# Fitting a minibinder to a PAS domain protein

The chemical problem at this site is a hydrophobic surface ringed by charge. The target, a PAS domain-containing protein from Rhodospirillales, presents isoleucine, leucine and valine side chains among arginines and aspartates. A binder has to cover the former without stranding the latter away from water or a polar partner.

Target sequence: MTATSGPNNDLTRIYDIVEVRVDETTEFLSAKVKHLYRWWVAANGGRIPPRRAFDILDHRPIVANLFVTDVLATGEFQFRIFGEDVNRIIGRNRTGETVKHADKGEYGHELYQYYRTVVADRVCRKCNGTLKFAIGGARRFESIDCPLTDDSGEKISTIIGVMDVVK

Starting binder, a helical protein of 81 residues: MTEEERLRAQDAVFEQFQKLGAAVADPSTPPERLRELARALARAIARLGGGTEENIRELNRIADDVPEGDLVAAIRDYLNR

Co-folded model of the target and the binder:
Amino acid sequence: MTATSGPNNDLTRIYDIVEVRVDETTEFLSAKVKHLYRWWVAANGGRIPPRRAFDILDHRPIVANLFVTDVLATGEFQFRIFGEDVNRIIGRNRTGETVKHADKGEYGHELYQYYRTVVADRVCRKCNGTLKFAIGGARRFESIDCPLTDDSGEKISTIIGVMDVVK
Amino acid sequence: MTEEERLRAQDAVFEQFQKLGAAVADPSTPPERLRELARALARAIARLGGGTEENIRELNRIADDVPEGDLVAAIRDYLNR
């Protein structure tokens, strides 16, 4: 039994989450969140951008806050990339982990359903809420999750996001 | 290069970018380590292919030509530009 180092012991408690569908009237607290949304709106002429349109070298200032998730053919979600600030915010690097319908809790089933909504709605969604760190106080966060298509432009294959600590 | 290979090369660039960022944020990182990581990032970028030559040139300049006392600032400028 490895109770002293279990994965869920590392994860930041998140609560008081408000999630909204993003549109042109949406206000952002984080310049980094806003940066990703502005790219998403502009990258493919008002249509959902394909994953290949995102070139990481054009986004260096937000790389530490970036996370990228693959939408698998099974309908599951697999974390591909987690920036170092995202790792610090949520408590560990989840790269390679999957999120499935059968998983439990806020980082499992609830996250699975949230990602399903992003895929189904085909628009970015923004979250604001409170982080409770294991050591230290509570802080506010803002995040965005944006769908990207495969090369055909028809199927959502990726969810790309930014997460930031805000006032 | 296939789309899958291209995406894996971008993942490698992302990973090296994170390593360099973490190292530059740690004041105990030796200058030699910072130079090594700048070169590793340049090598990862080289695997992406065309359109990356300016990034490679700048990172190699930082690794080879920037004096020890200016190294942290130069890396931070690169990472945030």
């Amino acid at each position: 039994m490895t109770a002293t180092s279990g994965p869920n012991n590392d994860l930041t408690r998140i609560y008081d989450i408000v999630e909204v569908r993003v549109d042109e009237t949406t206000e952002f607290l984080s310049a980094k969140v806003k940066h990703l949304y502005r790219w998403w709106v502009a990258a493919n002429g008002g249509r959902i951008p394909p994953r290949r349109a995102f070139d990481i070298l054009d986004h260096r200032p937000i790389v530490a806050n970036l996370f990228v998730t693959d939408v698998l053919a099974t309908g599951e979600f697999q974390f591909r990339i987690f920036g170092e600030d995202v790792n610090r915010i949520i408590g560990r690097n989840r790269t390679g982990e999957t999120v499935k319908h059968a998983d439990k809790g806020e980082y499992g089933h609830e996250l699975y359903q949230y990602y399903r909504t992003v895929v189904a709605d085909r628009v970015c969604r923004k979250c604001n809420g409170t982080l409770k760190f294991a050591i230290g106080g509570a802080r506010r966060f803002e995040s965005i999750d944006c769908p990207l298509t495969d090369d055909s432009g028809e199927k959502i294959s990726t969810i790309i996001g930014v997460m930031d600590v805000v006032k | 290069m296939t789309e899958e290979e291209r995406l894996r090369a971008q993942d490698a660039v992302f990973e090296q970018f994170q390593k360099l960022g973490a190292a530059v944020a740690d004041p105990s990182t030796p200058p030699e380590r910072l130079r090594e990581l700048a070169r590793a990032l340049a090598r990862a970028i080289a695997r992406l292919g065309g359109g990356t030559e300016e990034n490679i040139r700048e990172l190699n300049r930082i690794a080879d030509d920037v004096p020890e006392g200016d190294l942290v600032a130069a890396i931070r400028d690169y990472l945030n530009r």

All structures and outcomes here are computed, with no experimental confirmation. Each design edits the binder and is compared with the baseline, the best design so far.

## The hydrophobic patch and its border

The first design changes glutamine 18 to leucine and arginine 81 to tyrosine, and predicted binding weakens relative to the baseline. On the binder's first helix, Gln18 hydrogen-bonds to the backbone of target Val63 and Glu84, whereas leucine only rests against target Val63 and Gly83. At the binder's tail, Tyr81 removes a positive charge near target Arg60 but finds no lasting contact. The lost hydrogen bonds are the likelier cost.

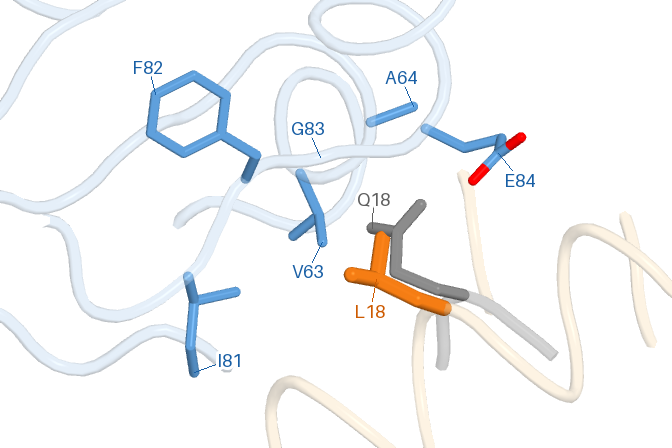
Glutamine 18 to leucine near target Val63, Gly83 and Glu84, with the old side chain gray, the new one orange and target residues blue. Only one of the repeated predictions is pictured each time, with dashes for its possible hydrogen bonds; the discussion ignores those that don't recur across predictions.

With phenylalanine 14 to leucine and tyrosine 78 to serine, the variant is predicted to perform far worse than the baseline. Binder Phe14 sits among target Ile56, Val63, Leu66, Ile81, Phe82 and Gly83. Tyr78, on the fourth helix, lies against target Arg60 and makes a backbone hydrogen bond with it. No reliable complex emerges with both rings gone, so their separate contributions are unknown.

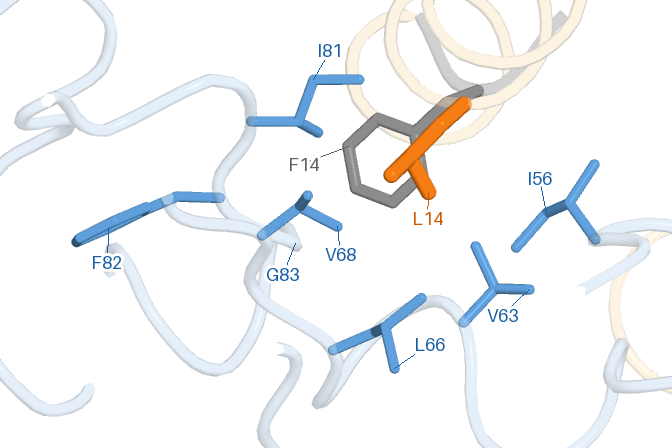
Phenylalanine 14 to leucine among target Ile56, Val63, Leu66 and Ile81.

The form with phenylalanine 14 to valine and tyrosine 78 to glutamate is modelled as much poorer than the baseline. Val14 reaches only target Ile56 and Ile81, while Glu78 forms a salt bridge with target Arg60. An exposed ion pair probably cannot repay the loss of so much buried surface.

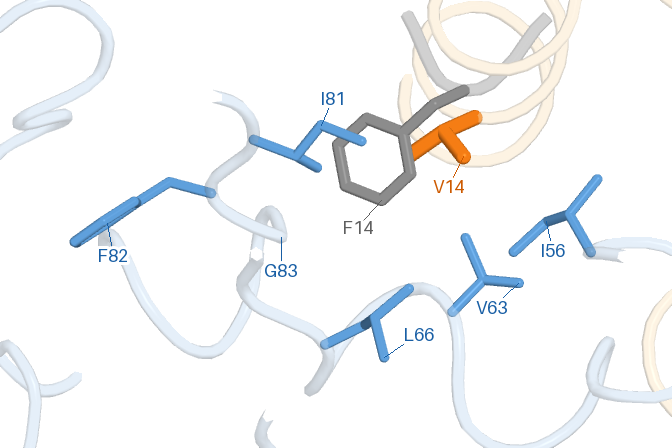
Phenylalanine 14 to valine beside target Ile56, Val63 and Ile81.

Combining valine 13 to phenylalanine with phenylalanine 17 to leucine is strongly unfavorable in the prediction. Binder Val13 grazes target Ile56 and Leu57, and Phe17 leans on target Arg60 and Val63. The variant has no dependable placement. A ring at 13 may crowd the interface, though neither edit is isolated.

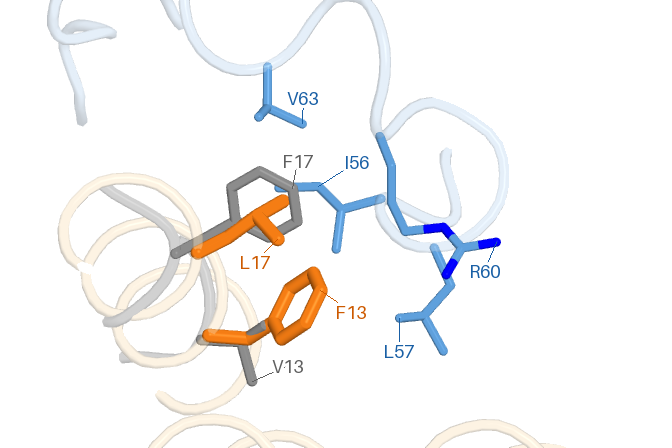
Valine 13 to phenylalanine and phenylalanine 17 to leucine near target Ile56, Leu57, Arg60 and Val63.

## Around target Arg51, Leu57 and Arg60

The computed effect of glutamine 10 to glutamate with asparagine 55 to histidine is favorable. Both original residues only brush the target. Glu10 now forms a salt bridge with target Arg51, although it also approaches the negative target Asp55. On the binder's third helix, His55 settles against target Leu57. Either contact could explain the gain, and both edits enter the baseline.

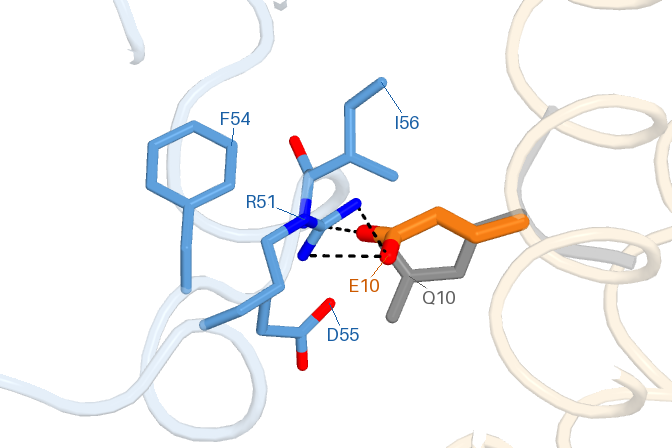
Glutamine 10 to glutamate near target Arg51, Asp55 and Ile56.

The sequence containing arginine 8 to methionine and isoleucine 45 to glutamate is expected to bind far more loosely. Binder Arg8 hardly meets target Arg80, but Ile45, on the second helix, helps cover target Leu57. The complex cannot be placed with confidence, plausibly because a carboxylate is costly to bury against leucine.

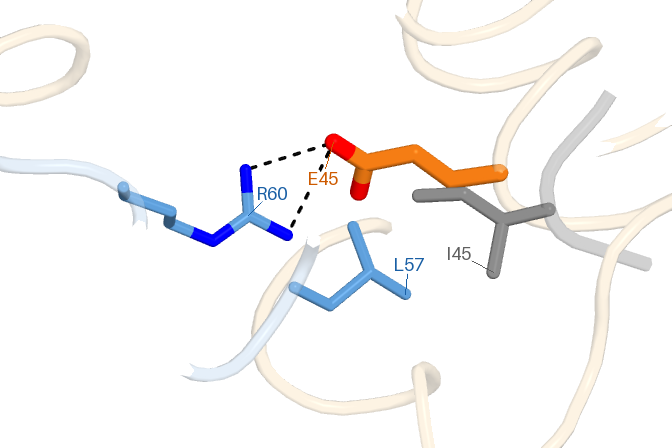
Isoleucine 45 to glutamate near target Leu57 and Arg60.

After histidine 55 to leucine and tyrosine 78 to arginine, predicted binding drops sharply. Leu55 keeps little of histidine's contact with target Leu57, despite being more hydrophobic. Arg78 gives up tyrosine's packing and hydrogen bond and brings a positive charge near target Arg60. Both changes could contribute.

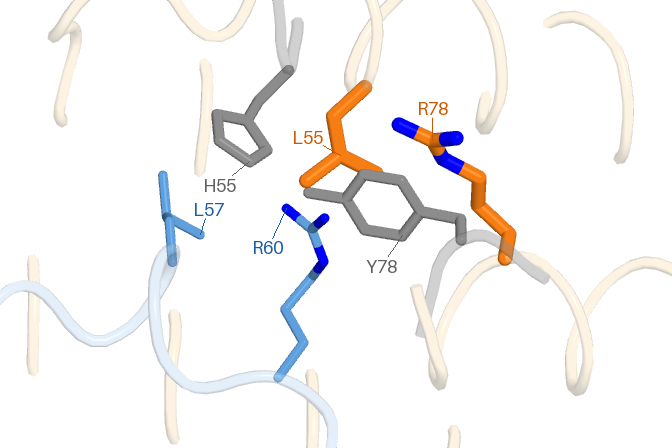
Histidine 55 to leucine and tyrosine 78 to arginine near target Leu57 and Arg60.

The variant with phenylalanine 17 to valine and isoleucine 45 to valine is predicted to perform on par with the baseline, which stays in place. Val17 loses target Arg60 but keeps Val63, and Val45 still meets target Leu57. Binder Val13 also closes on target Ile56 and Leu57. Smaller hydrophobic residues seem tolerable here.

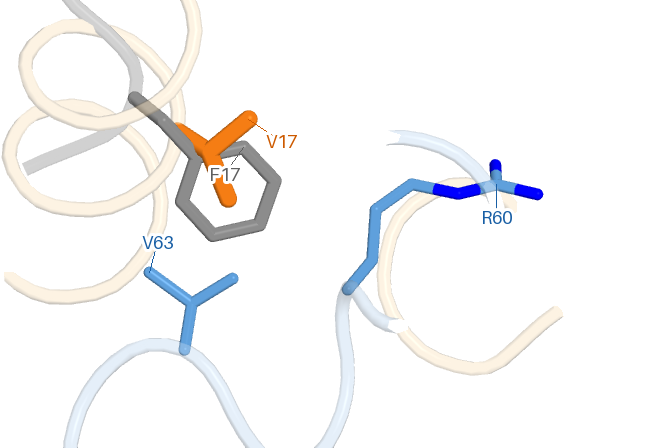
Phenylalanine 17 to valine beside target Arg60 and Val63.

## The first helix and its charged neighbors

The form with aspartate 11 to glutamate and glutamine 18 to arginine fares far worse in the model. Binder Asp11 forms a salt bridge with target Arg80, while Gln18, in this baseline, only skims target Val63, Ala64, Gly83 and Glu84. No trustworthy arrangement results. Glutamate preserves the charge, so the bulky arginine is the stronger suspect.

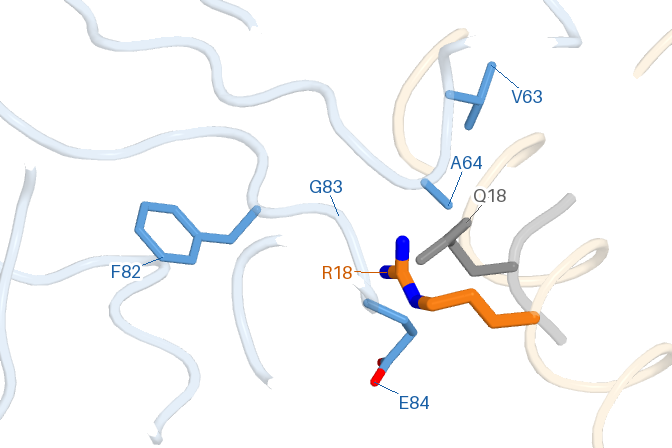
Glutamine 18 to arginine, laid onto the baseline's pose, near target Val63, Gly83 and Glu84.

Pairing glutamate 10 to leucine with threonine 52 to tryptophan is predicted to be unfavorable. Leu10 loses the salt bridge and scarcely reaches target Arg51. In a binder loop, Trp52 turns a glancing contact into packing on target Asp55 and Leu57. The added surface may not make up for losing a polar residue at 10.

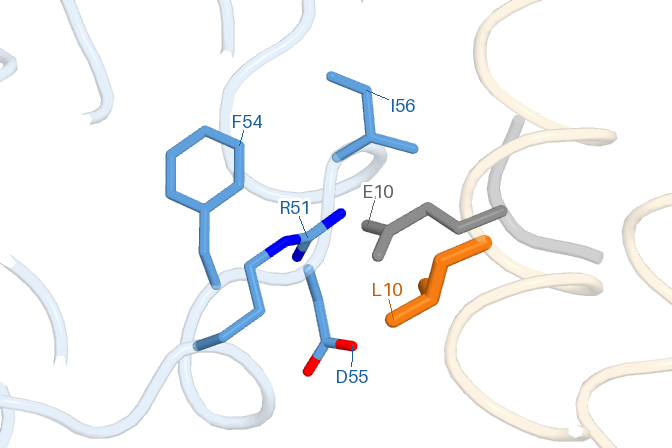
Glutamate 10 to leucine near target Arg51, Asp55 and Ile56.

The computed effect of phenylalanine 14 to arginine with arginine 81 to lysine is severely detrimental. Lys81 conserves the charge that lay near target Arg60, but Arg14 replaces the ring in the hydrophobic patch with a charged group. No credible complex forms, probably because that charge is hard to bury.

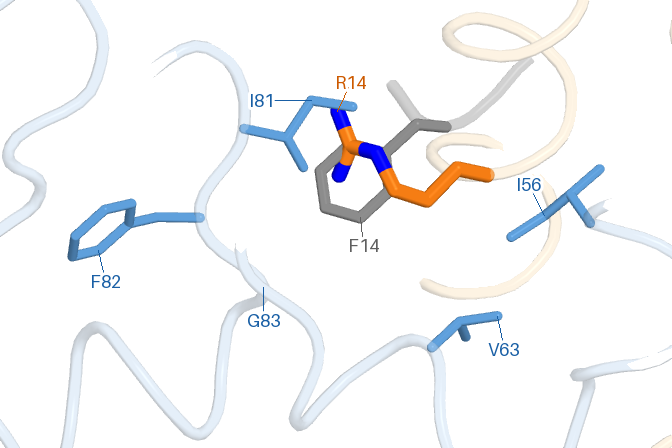
Phenylalanine 14 to arginine among target Ile56, Val63, Ile81 and Phe82.

The sequence containing aspartate 11 to glutamate and arginine 81 to alanine is expected to bind about as tightly as the baseline, and is not kept. Glu11 preserves the salt bridge with target Arg80 and touches target Ile81. Ala81 removes the like charge near target Arg60 without evident benefit. This tolerance of Glu11 strengthens the earlier suspicion of Arg18.

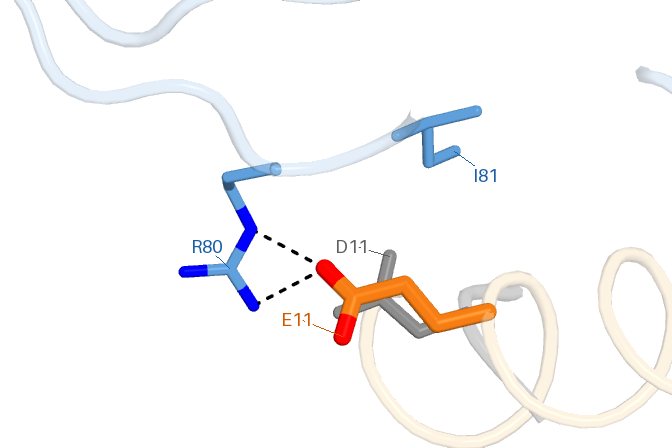
Aspartate 11 to glutamate beside target Arg80 and Ile81.

With glutamate 10 to glutamine and glutamine 18 to asparagine, predicted binding improves. The restored Gln10 trades the salt bridge with target Arg51 for hydrogen bonds to target Asp55 and the backbone of Ile56. Asn18 replaces faint contacts with hydrogen bonds to the backbone of target Phe82 and Glu84, suggesting that the shorter amide fits better. Both edits are carried forward, so the Glu10 salt bridge appears dispensable.

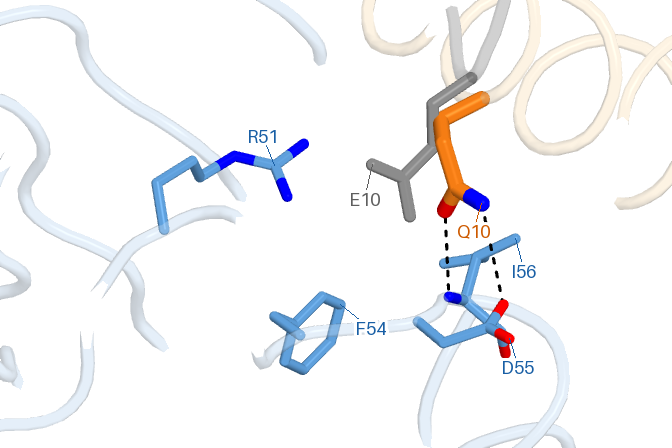
Glutamate 10 to glutamine near target Arg51, Asp55 and Ile56.

## The length of the first helix and its supports

The variant with phenylalanine 14 to threonine and tyrosine 78 to arginine is predicted to perform far below the baseline. Like valine, Thr14 reaches only target Ile56 and Ile81, and Arg78 again sets like charge beside target Arg60. Binder Asn18 also loses its bond to target Phe82, hinting that the damage spreads along the helix.

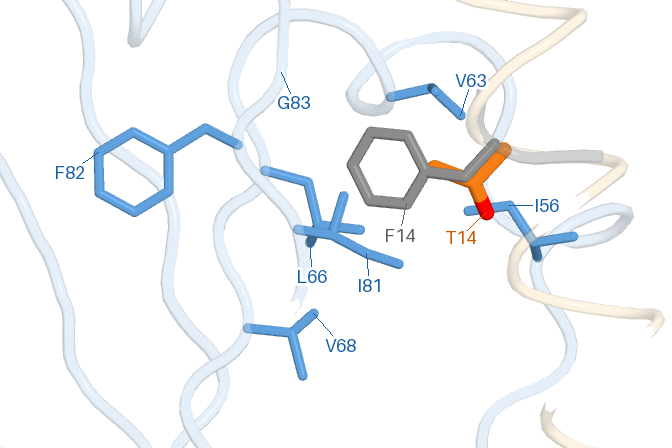
Phenylalanine 14 to threonine among target Ile56, Val63, Leu66 and Ile81.

The form with leucine 7 to phenylalanine and alanine 9 to leucine is modelled as roughly equal to the baseline, and neither edit is kept. Phe7 extends leucine's contact with target Arg51 to Arg52, while position 9 stays clear of the target. Binder Gln10 loses its bond to target Asp55, which may offset the added packing.

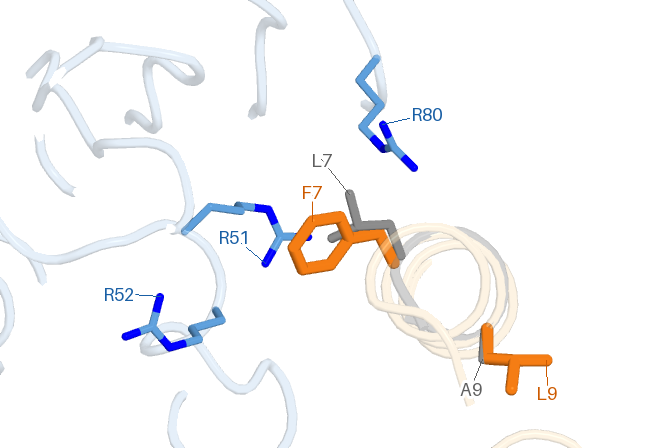
Leucine 7 to phenylalanine and alanine 9 to leucine, with target Arg51, Arg52 and Arg80.

Together, leucine 7 to asparagine and phenylalanine 17 to leucine are favorable in the prediction, and both join the baseline. Asn7 still lies against target Arg51. Leu17 keeps target Ile56, Arg60 and Val63 while releasing Leu57. Binder Glu3 gains packing on target Asp150 and Asp151 and a hydrogen bond to the latter's backbone, so the helix may sit better overall. Leu17 is evidently acceptable, which points to Phe13 in the earlier pairing.

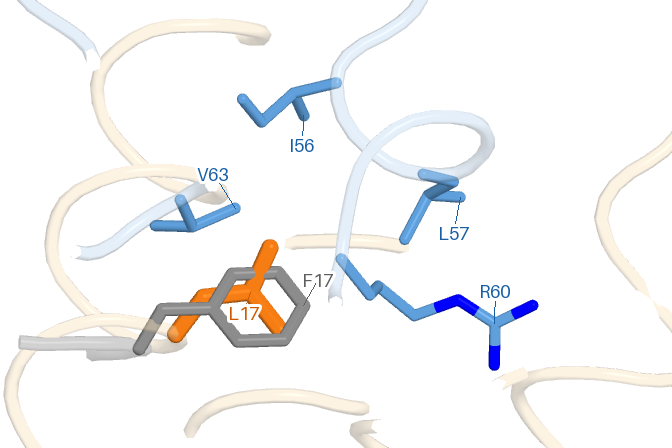
Phenylalanine 17 to leucine near target Ile56, Leu57, Arg60 and Val63.

The computed effect of arginine 6 to glutamate with asparagine 18 to histidine is detrimental. Glu6 stays against target Arg52 but loses arginine's salt bridge with target Asp151. His18 keeps the backbone bond to target Glu84 and loses the one to Phe82. Either loss could account for the decline.

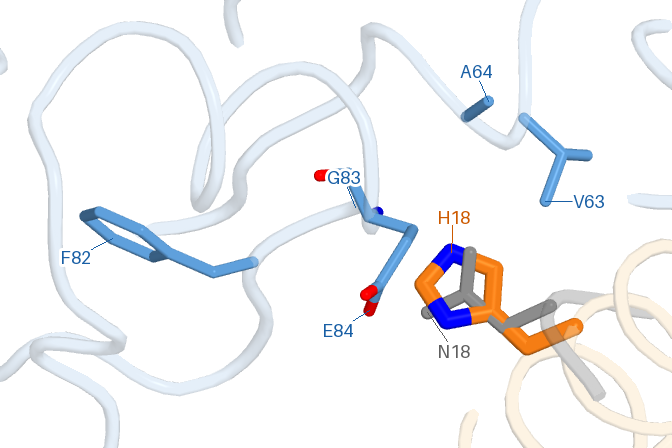
Asparagine 18 to histidine near target Phe82, Gly83 and Glu84.

The sequence containing arginine 6 to lysine and phenylalanine 14 to lysine is expected to bind much more loosely. Lys6 fails to keep the salt bridge with target Asp151. Lys14 still touches target Ile56, Leu66 and Ile81, but covers less of the patch and carries its charge toward target Arg51, a likely penalty.

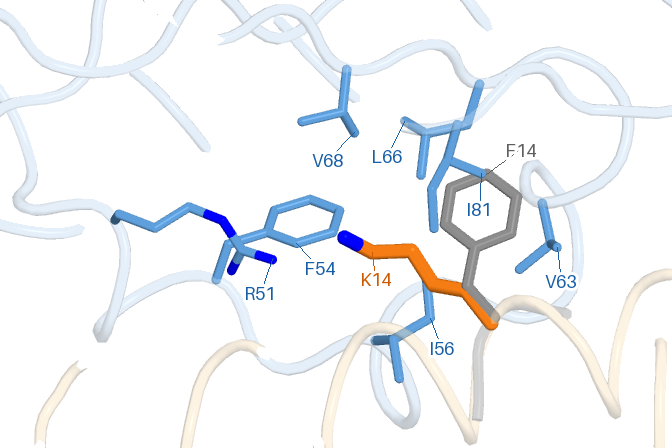
Phenylalanine 14 to lysine near target Arg51, Ile56, Leu66 and Ile81.

## The interface as a whole

The best design differs from the start by leucine 7 to asparagine, phenylalanine 17 to leucine, glutamine 18 to asparagine and asparagine 55 to histidine. It is predicted to bind far better than the starting design, with a confidently modelled interface.

Final sequence: MTEEERNRAQDAVFEQLNKLGAAVADPSTPPERLRELARALARAIARLGGGTEEHIRELNRIADDVPEGDLVAAIRDYLNR

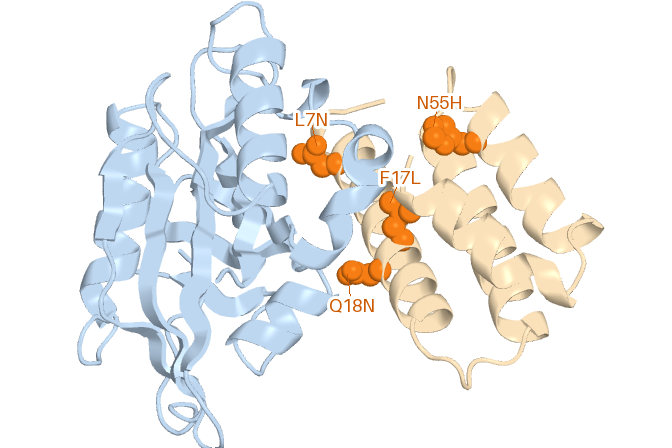
The final complex, with the target pale blue, the binder pale orange and side chains that differ from the start as orange spheres.

The predictions favor a large aromatic side chain at binder position 14, filling the patch around target Ile56, Val63, Leu66 and Ile81. Every design that replaces Phe14 fares far worse, although each carries another edit too. Around it, they favor modest hydrophobic residues at 13 and 17, with Ile45, Leu48 and His55 covering target Leu57 and Tyr78 against target Arg60.

At the rim, they favor well-placed polar groups: Asn18 for the backbone of target Phe82 and Glu84, Gln10 for target Asp55 and the Ile56 backbone, an acid at 11 for target Arg80, and Arg6 for target Asp151. Binder positions 7, 9 and 81 appear more forgiving.

With the caution that edits always come in pairs, the predictions argue against small or charged residues at 14, a ring at 13, an acid at 45, leucine or bulkier residues at 18, and giving up the tyrosine at 78.